Researcher: The target is a CheR-type methyltransferase domain-containing protein from the Terrabacteria group.

Target sequence: MKIYSYPITINNSLYNTAHSRNSVSFGTTYRNYINEKGEEFNTNSWLFRDDLDWKRLVKYENNHFKNLNRVNVIVLASSDGSEEYSKVMSLSENLPEQDAEKFFPIKGYDIDYEMTRASNSGLLNTSLHDRMLLQIYCDDYEKYFKETQEKLIIKGDTPLQKQKTLKATNFIKDKVRFERADMYNVLNKLDDNSNTILMCRNVLGYFEDDKIEKFIKIVSNKLKQESLFIIGEHDTKCSFISRYLNENGFAKVMEHVYKRI

Starting binder: MDVDKKVKKVSEAKSAKEILDIVEEMFEEAGALNDKKREVLEEIRKQSEDDILETLQMILESILNRFKDDDSELVKFVRRILRFLRRL

Co-folded model of the target and the binder:
Amino acid sequence: MKIYSYPITINNSLYNTAHSRNSVSFGTTYRNYINEKGEEFNTNSWLFRDDLDWKRLVKYENNHFKNLNRVNVIVLASSDGSEEYSKVMSLSENLPEQDAEKFFPIKGYDIDYEMTRASNSGLLNTSLHDRMLLQIYCDDYEKYFKETQEKLIIKGDTPLQKQKTLKATNFIKDKVRFERADMYNVLNKLDDNSNTILMCRNVLGYFEDDKIEKFIKIVSNKLKQESLFIIGEHDTKCSFISRYLNENGFAKVMEHVYKRI
Amino acid sequence: MDVDKKVKKVSEAKSAKEILDIVEEMFEEAGALNDKKREVLEEIRKQSEDDILETLQMILESILNRFKDDDSELVKFVRRILRFLRRL
Repeated sequence: MKIYSYPITINNSLYNTAHSRNSVSFGTTYRNYINEKGEEFNTNSWLFRDDLDWKRLVKYENNHFKNLNRVNVIVLASSDGSEEYSKVMSLSENLPEQDAEKFFPIKGYDIDYEMTRASNSGLLNTSLHDRMLLQIYCDDYEKYFKETQEKLIIKGDTPLQKQKTLKATNFIKDKVRFERADMYNVLNKLDDNSNTILMCRNVLGYFEDDKIEKFIKIVSNKLKQESLFIIGEHDTKCSFISRYLNENGFAKVMEHVYKRI
Repeated sequence: MDVDKKVKKVSEAKSAKEILDIVEEMFEEAGALNDKKREVLEEIRKQSEDDILETLQMILESILNRFKDDDSELVKFVRRILRFLRRL
């Protein structure tokens, strides 16, 4: 389960502020999910989600890790893989090939079996907005995705927009890995001797405060100094999350991006 | 191309489809279109008037996000049209 963009499970006021700024949904609703409190929300994902400055981010990361041969890139709550694909494309479009290679493969994890099956299929359902973003962020998006007659059916999917299925090329497929896993198990098994870019975007804002606190402490303990933790706009707008990150050994280096100090 | 003239045409447009046509003209004149981009613009054109405007605003915001340090005439046009669309 990746994105809880509607409805908000923690704070209706926070949800309304974050969501109502732009009433048109860019993503598609893939699944409705009811949490332990009986609250409804959905997984929602799209390419180049613009609550990150993708170009600035990958240039920062390249400079920040310039003396390393390998950086471990992990995406939690990866859903259909849109975020991992966006990261590959951002790195490939904005860095020399030899500089980008140290970030691959990007490893995505999701507890949802249906979403993990979808991401592993090498097929991606795209909205019109996804395809526009491909054109904007990529000089030639056919390097990464091609048209196909294949169909991707995601059980329980309730798409908000008409979709067109694209097929990942071998170039981009070879640079991602997708696995079904509980995010806490992923964190527990992190190699704390390696520099990591950990992305967990638009997830924490839906948790109860005590669960957020616990998650942040685990991340703080597992991430090596100079590693990065990247959150989403929904998480950033929750002042508790940003404050607790600052109190637990993180410093903000750009919007939504925190460095383990 | 004269950005002021194109912006004036947008401000005088009587439909979202007309605004889209003017934006497309500017991109064509700037050499920023290919066949795949034209296909996307055609899909946008098939939406309702309100959806065209909302989609166009989102596209222009994304262009600025990628090209915010660019001072080309096209990026100047995009900034001004986006300002206009946000006031609608």

Modeller: All structures and binding effects here are computer predictions, not measurements.

Researcher: In the first round, what happens to affinity when K37F, I44K and M58V enter the binder?

Modeller: Predicted affinity falls sharply, and no reliable pose emerges. Originally, K37 rests on the target's Q135, I44 on its L128 and M132, and M58 on its V24, F26 and H129. A charge at 44 and a shorter side chain at 58 may both weaken hydrophobic packing.

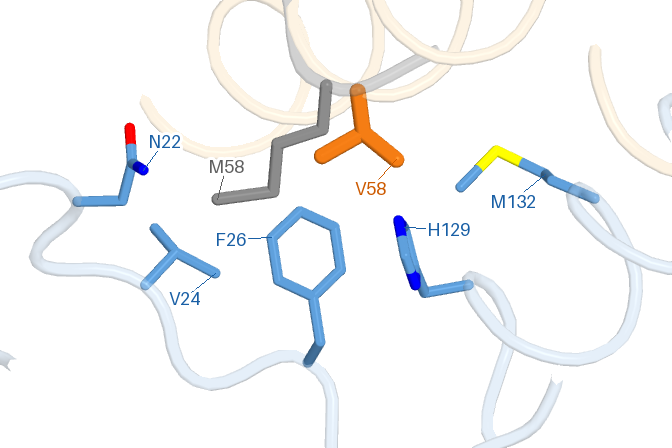
M58V, laid onto the earlier pose, near the target's V24, F26 and H129, with the old side chain gray, the new one orange and target residues blue. The close-ups each come from a single predicted structure, whose polar contacts are dashed; a bond that most other predictions lack is treated as absent in the text.

Researcher: Characterise the binding outcome of K36M, E43L and M58N.

Modeller: Severely impaired predicted binding, with no dependable placement. K36 had salt bridges to the target's E142 and E147, and E43 to its R131, which neutral replacements cannot form. Asparagine also seems a poor match for the largely nonpolar surface beneath 58.

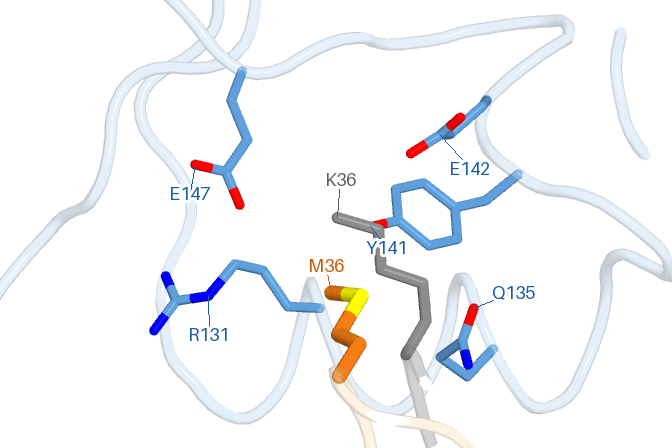
K36M beside the target's Q135, Y141, E142 and E147.

Researcher: Do K36E, E43D, S62G and N65F improve binding, or are they a liability?

Modeller: They're a major predicted liability, and the pose is uncertain. The mutations reverse the charge at 36, shorten the acid that reached the target's R131, and add bulk at 65, which only grazed its D53 and Y137. Glycine removes the side chain against the target's I136 and may loosen the helix. Their effects can't be separated.

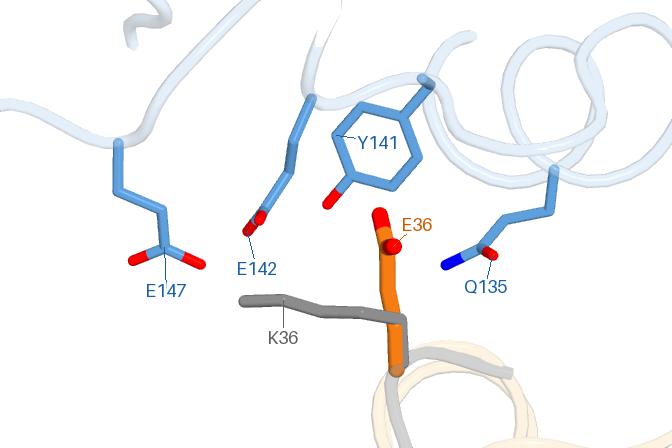
K36E, laid onto the earlier pose, near the target's Y141, E142 and E147.

Researcher: What happens to affinity with K6F, T55S and M58I?

Modeller: Predicted affinity rises, making this the best design so far. I58 keeps the target's F26 and H129 and trades its V24 for M132, so a branched hydrophobic side chain plausibly suits this patch. S55 packs on the target's M132 as threonine did, and position 6 makes no lasting contact. No single mutation can take the credit.

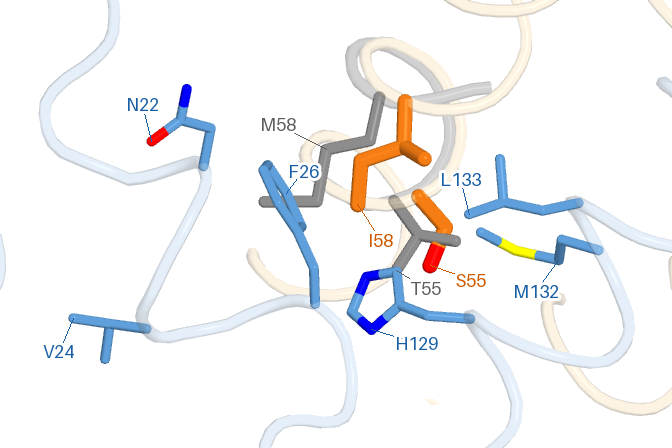
M58I and T55S among the target's F26, H129 and M132.

Researcher: Building on that, characterise the outcome of D50G, Q57L, S62A and K68R.

Modeller: Improved predicted binding, so these carry forward too. A62 keeps serine's packing on the target's I136 and Y137, perhaps benefiting from being nonpolar and helix-friendly. L57 brushes the target's L14, R68 preserves the salt bridge to its D53, and G50 has no steady partner. As the pose shifts, the binder's R66 gains hydrogen bonds with the target's K55 and Y137.

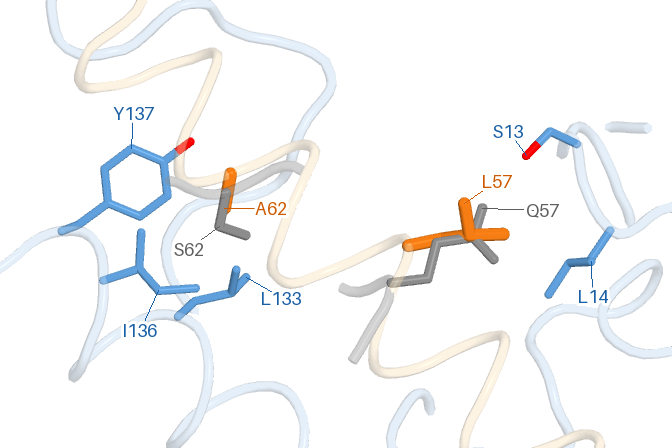
S62A and Q57L with the target's L14, I136 and Y137.

Researcher: Do R45K, F67W and R86Y help, or are they a liability?

Modeller: They're a predicted liability. Positions 45 and 86 lack steady contacts before and after, and W67 skims the target's I136 as phenylalanine did. These contacts explain little, though the binder moves and its S55 and I58 lose the target's M132.

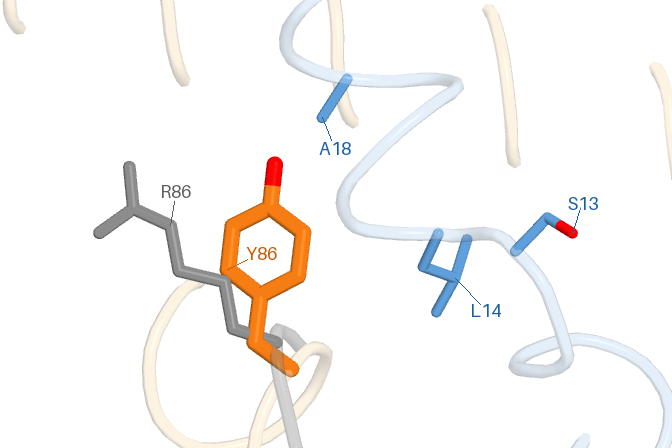
R86Y with the target's S13, L14 and A18.

Researcher: What happens to affinity with K36R, E43Y and E61D?

Modeller: Computed affinity falls steeply. R36 swaps a salt bridge with the target's E147 for one with E142. Y43 keeps the target's L128 but cannot pair with its R131. Position 61, formerly grazing the target's R21, now puts an acid near its D50, probably a repulsion. The binder's S55 and I58 again lose the target's M132.

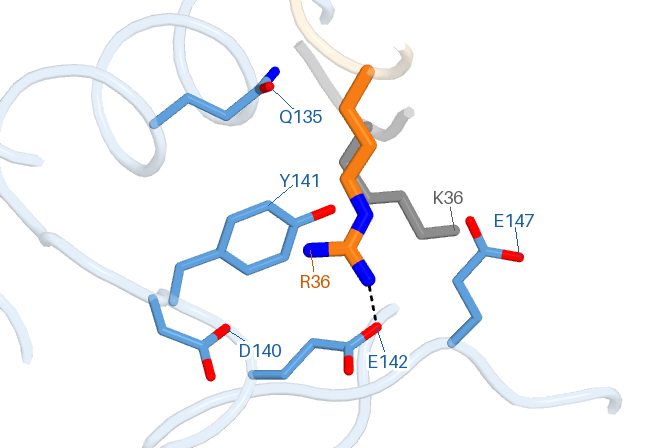
K36R near the target's Y141, E142 and E147.

Researcher: Characterise the outcome of E43S, Q47W, E54Q and R68K.

Modeller: Impaired binding is predicted. S43 gives up the salt bridge to the target's R131, Q54 loses faint contacts with its S23 and F26, and K68 still pairs with its D53. W47 adds packing on the target's L128 and H129, apparently too little to compensate, while the binder's I44 slips off the target's M132.

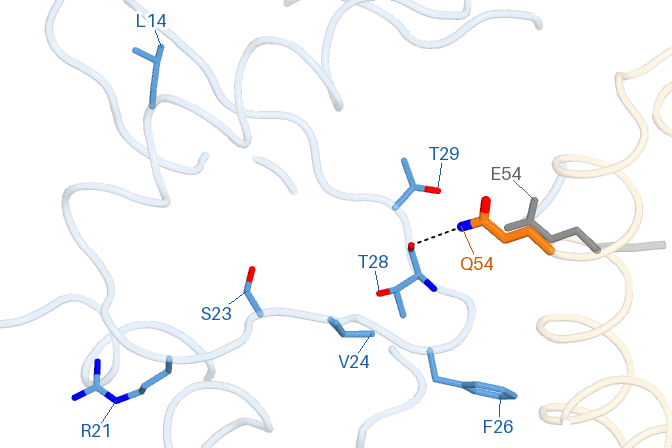
E54Q near the target's S23, V24 and F26.

Researcher: Are K37N, R66K and R86Q an improvement or a liability?

Modeller: A serious liability, as modelled. R66 formed salt bridges with the target's E93 and D139 and hydrogen bonds with its K55, I136 and Y137. K66 retains only Y137, probably because lysine cannot match the spread of donors on arginine's guanidinium group. N37 trades packing on the target's Q135 for a backbone hydrogen bond, and 86 remains unengaged.

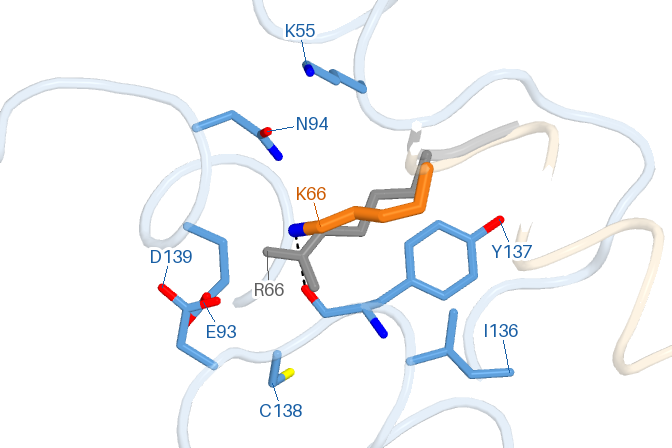
R66K among the target's E93, I136, Y137 and D139.

Researcher: What happens to affinity with E43V, S55N and I58A?

Modeller: Predicted affinity drops a long way. Isoleucine packed against the target's F26, H129 and M132, whereas A58 scarcely reaches the latter two, likely leaving a gap. N55 adds the target's F26 to its M132 contact, while V43 keeps the target's L128 but forfeits the R131 salt bridge.

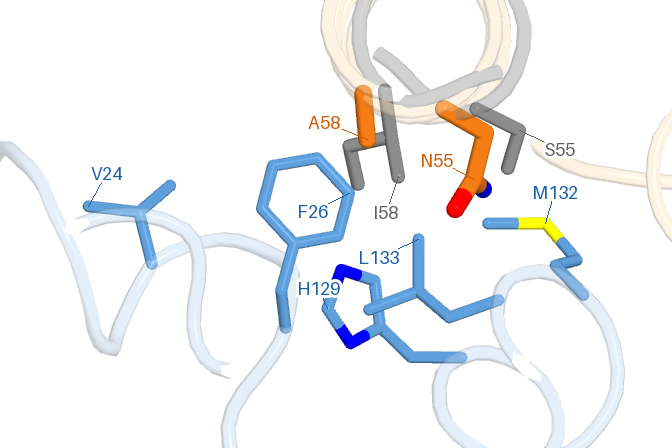
I58A and S55N with the target's F26, H129 and M132.

Researcher: Characterise the outcome of I44W, K46N and A62Y.

Modeller: Greatly impaired predicted binding, without a credible pose. I44 lay against the target's L128 and M132, and A62 against its I136 and Y137, so large rings may crowd both sites. K46 had no stable contact to lose.

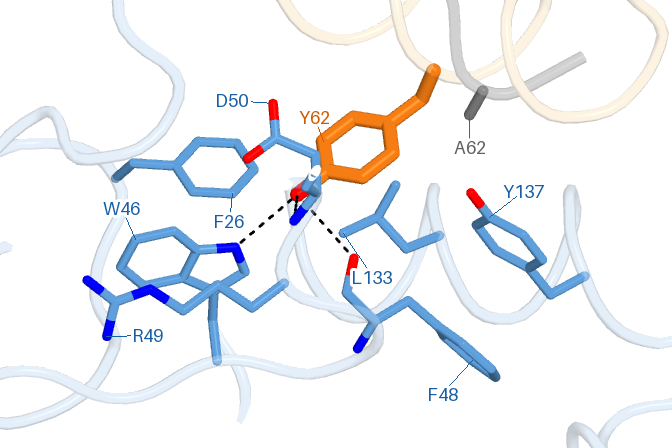
A62Y near the target's F26, L133 and Y137.

Researcher: Do K37M, E42S, E54F and A62G improve binding, or are they a liability?

Modeller: They're expected to be a liability. F54 packs on the target's F26 and H129, where glutamate only skimmed S23 and F26. M37 keeps the target's Q135, and 42 stays unengaged. But G62 hardly reaches the target's I136 and Y137, suggesting that even alanine's methyl group matters.

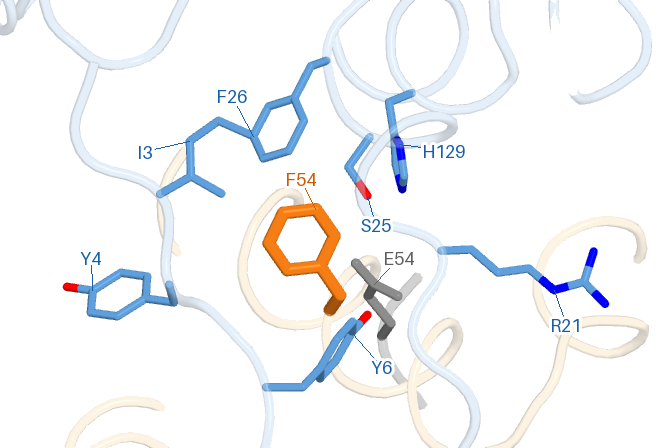
E54F beside the target's F26 and H129.

Researcher: What happens to affinity with I44N, E54D and L85F?

Modeller: Predicted affinity falls heavily, and the binder has no trustworthy placement. E54 only brushed the target's S23 and F26, and L85 its L14. The likelier cause is asparagine replacing I44's hydrophobic packing on the target's L128 and M132.

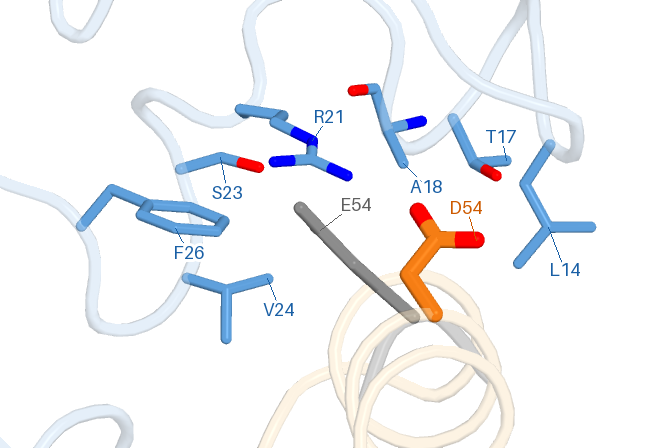
E54D, laid onto the earlier pose, near the target's S23, V24 and F26.

Researcher: Characterise the outcome of N34G, R68Y and R86Q.

Modeller: Essentially unchanged predicted binding, so the best design so far stays. Y68 exchanges the salt bridge with the target's D53 for packing on its K55 and R56, and the binder's D69 now pairs with that K55, perhaps an even trade. G34 loses a light touch on the target's Q135. Q86 has no steady contact, and its apparent harmlessness here points to K37N or R66K in that earlier loss.

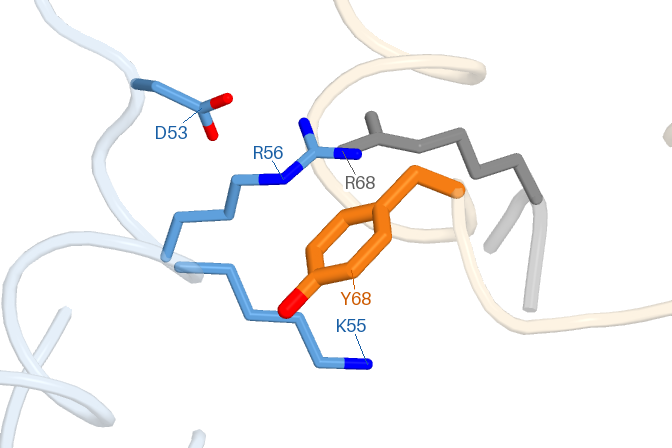
R68Y with the target's D53, K55 and R56.

Researcher: Do K37H, L53F, E54A and F67L help, or are they a liability?

Modeller: They're a large predicted liability. F53 extends from the target's L14 to its T17, A18 and R21. H37 adds a backbone hydrogen bond to the target's Q135, A54 moves from its S23 and F26 onto V24, and L67 loses a faint contact with its I136. These mostly added contacts don't explain the decline.

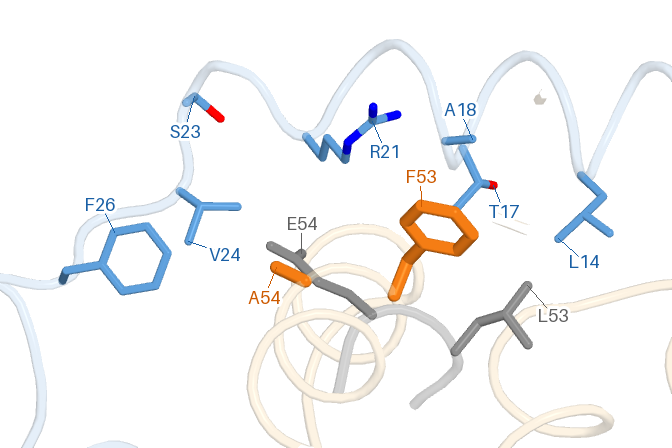
E54A and L53F near the target's L14, A18, R21 and V24.

Researcher: What happens to affinity with K36E, V40I and E61Q?

Modeller: Predicted affinity rises, giving a new best design so far. I40 covers the target's L128, R131 and M132, where valine reached only M132. E36 loses the salt bridge to the target's E147 but hydrogen-bonds with its Q135 and Y141. Q61 no longer grazes the target's R21 and sheds a charge, possibly helpful near its D50. K36E also appeared in a losing round, so accompanying mutations seem to matter.

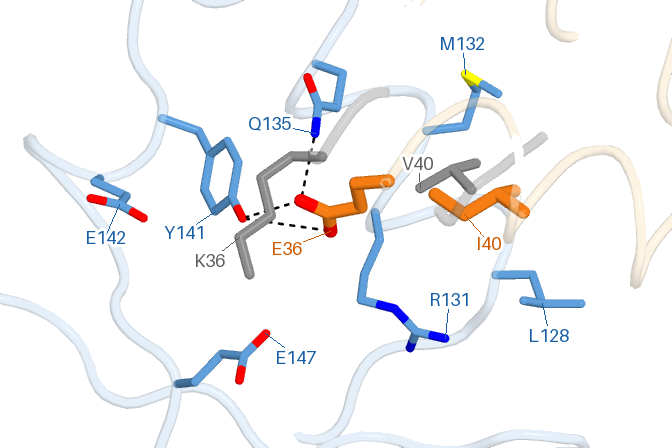
K36E and V40I with the target's L128, R131, M132, Q135 and Y141.

Researcher: From there, characterise the outcome of R66K, R87I and L88A.

Modeller: Badly impaired predicted binding, with no convincing pose. R87 and L88 had no steady contacts, whereas R66 bridged the target's E93 and D139 and bonded to its I136 and Y137 backbone. Losing arginine is again the leading suspect, though the mutation is never isolated.

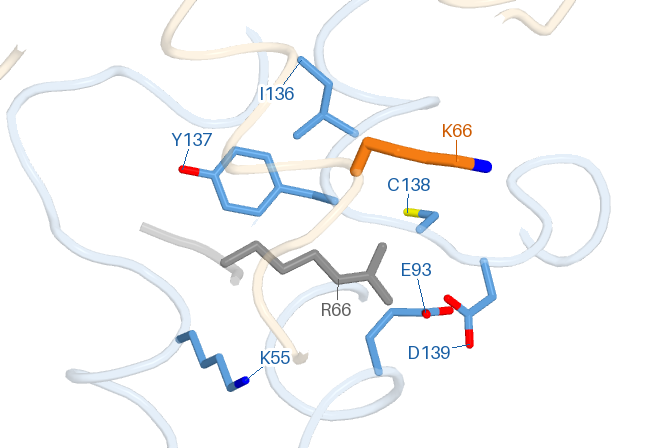
R66K, laid onto the earlier pose, among the target's E93, Y137 and D139.

Researcher: Which design is best overall?

Modeller: The one carrying K6F, K36E, V40I, D50G, T55S, Q57L, M58I, E61Q, S62A and K68R. Its predicted binding is far better than the starting design's, with a confidently modelled interface.

Final binder: MDVDKFVKKVSEAKSAKEILDIVEEMFEEAGALNDEKREILEEIRKQSEGDILESLLIILQAILNRFRDDDSELVKFVRRILRFLRRL

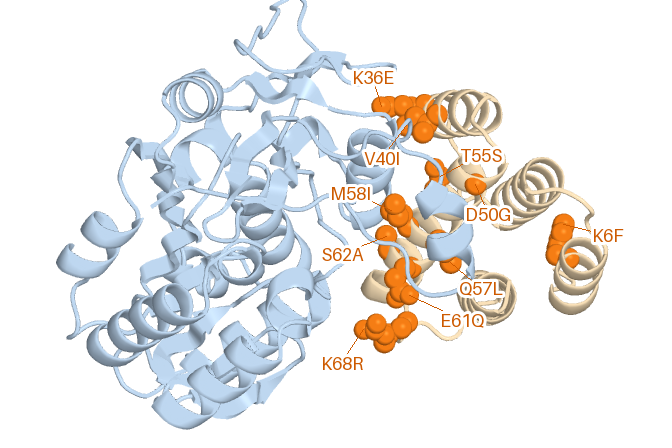
The final complex, with the target pale blue, the binder pale orange and side chains that differ from the start as orange spheres.

Researcher: What does this target want from a binder?

Modeller: The predictions favor hydrophobic packing along the target's L128, M132, L133 and I136, supplied by the binder's I40, L41, I58, I59 and I63. I58 also reaches the target's F26. Position 62 seems to need a small side chain, preferably alanine, against the target's I136 and Y137.

Around that core, they favor arginine at 66 for the target's E93, D139 and nearby backbone. The binder's E36 and S55 supply hydrogen bonds, the former to the target's Q135 and Y141, the latter to its H129. Every round replacing E43 fares worse, although its salt bridge moves from the target's R131 to K162 in the final design. Position 68 appears more tolerant.

They disfavor lysine at 66, glycine or tyrosine at 62, smaller or polar residues at 58, and polar or bulky replacements for I44. Since mutations always come in groups, each preference is an inference.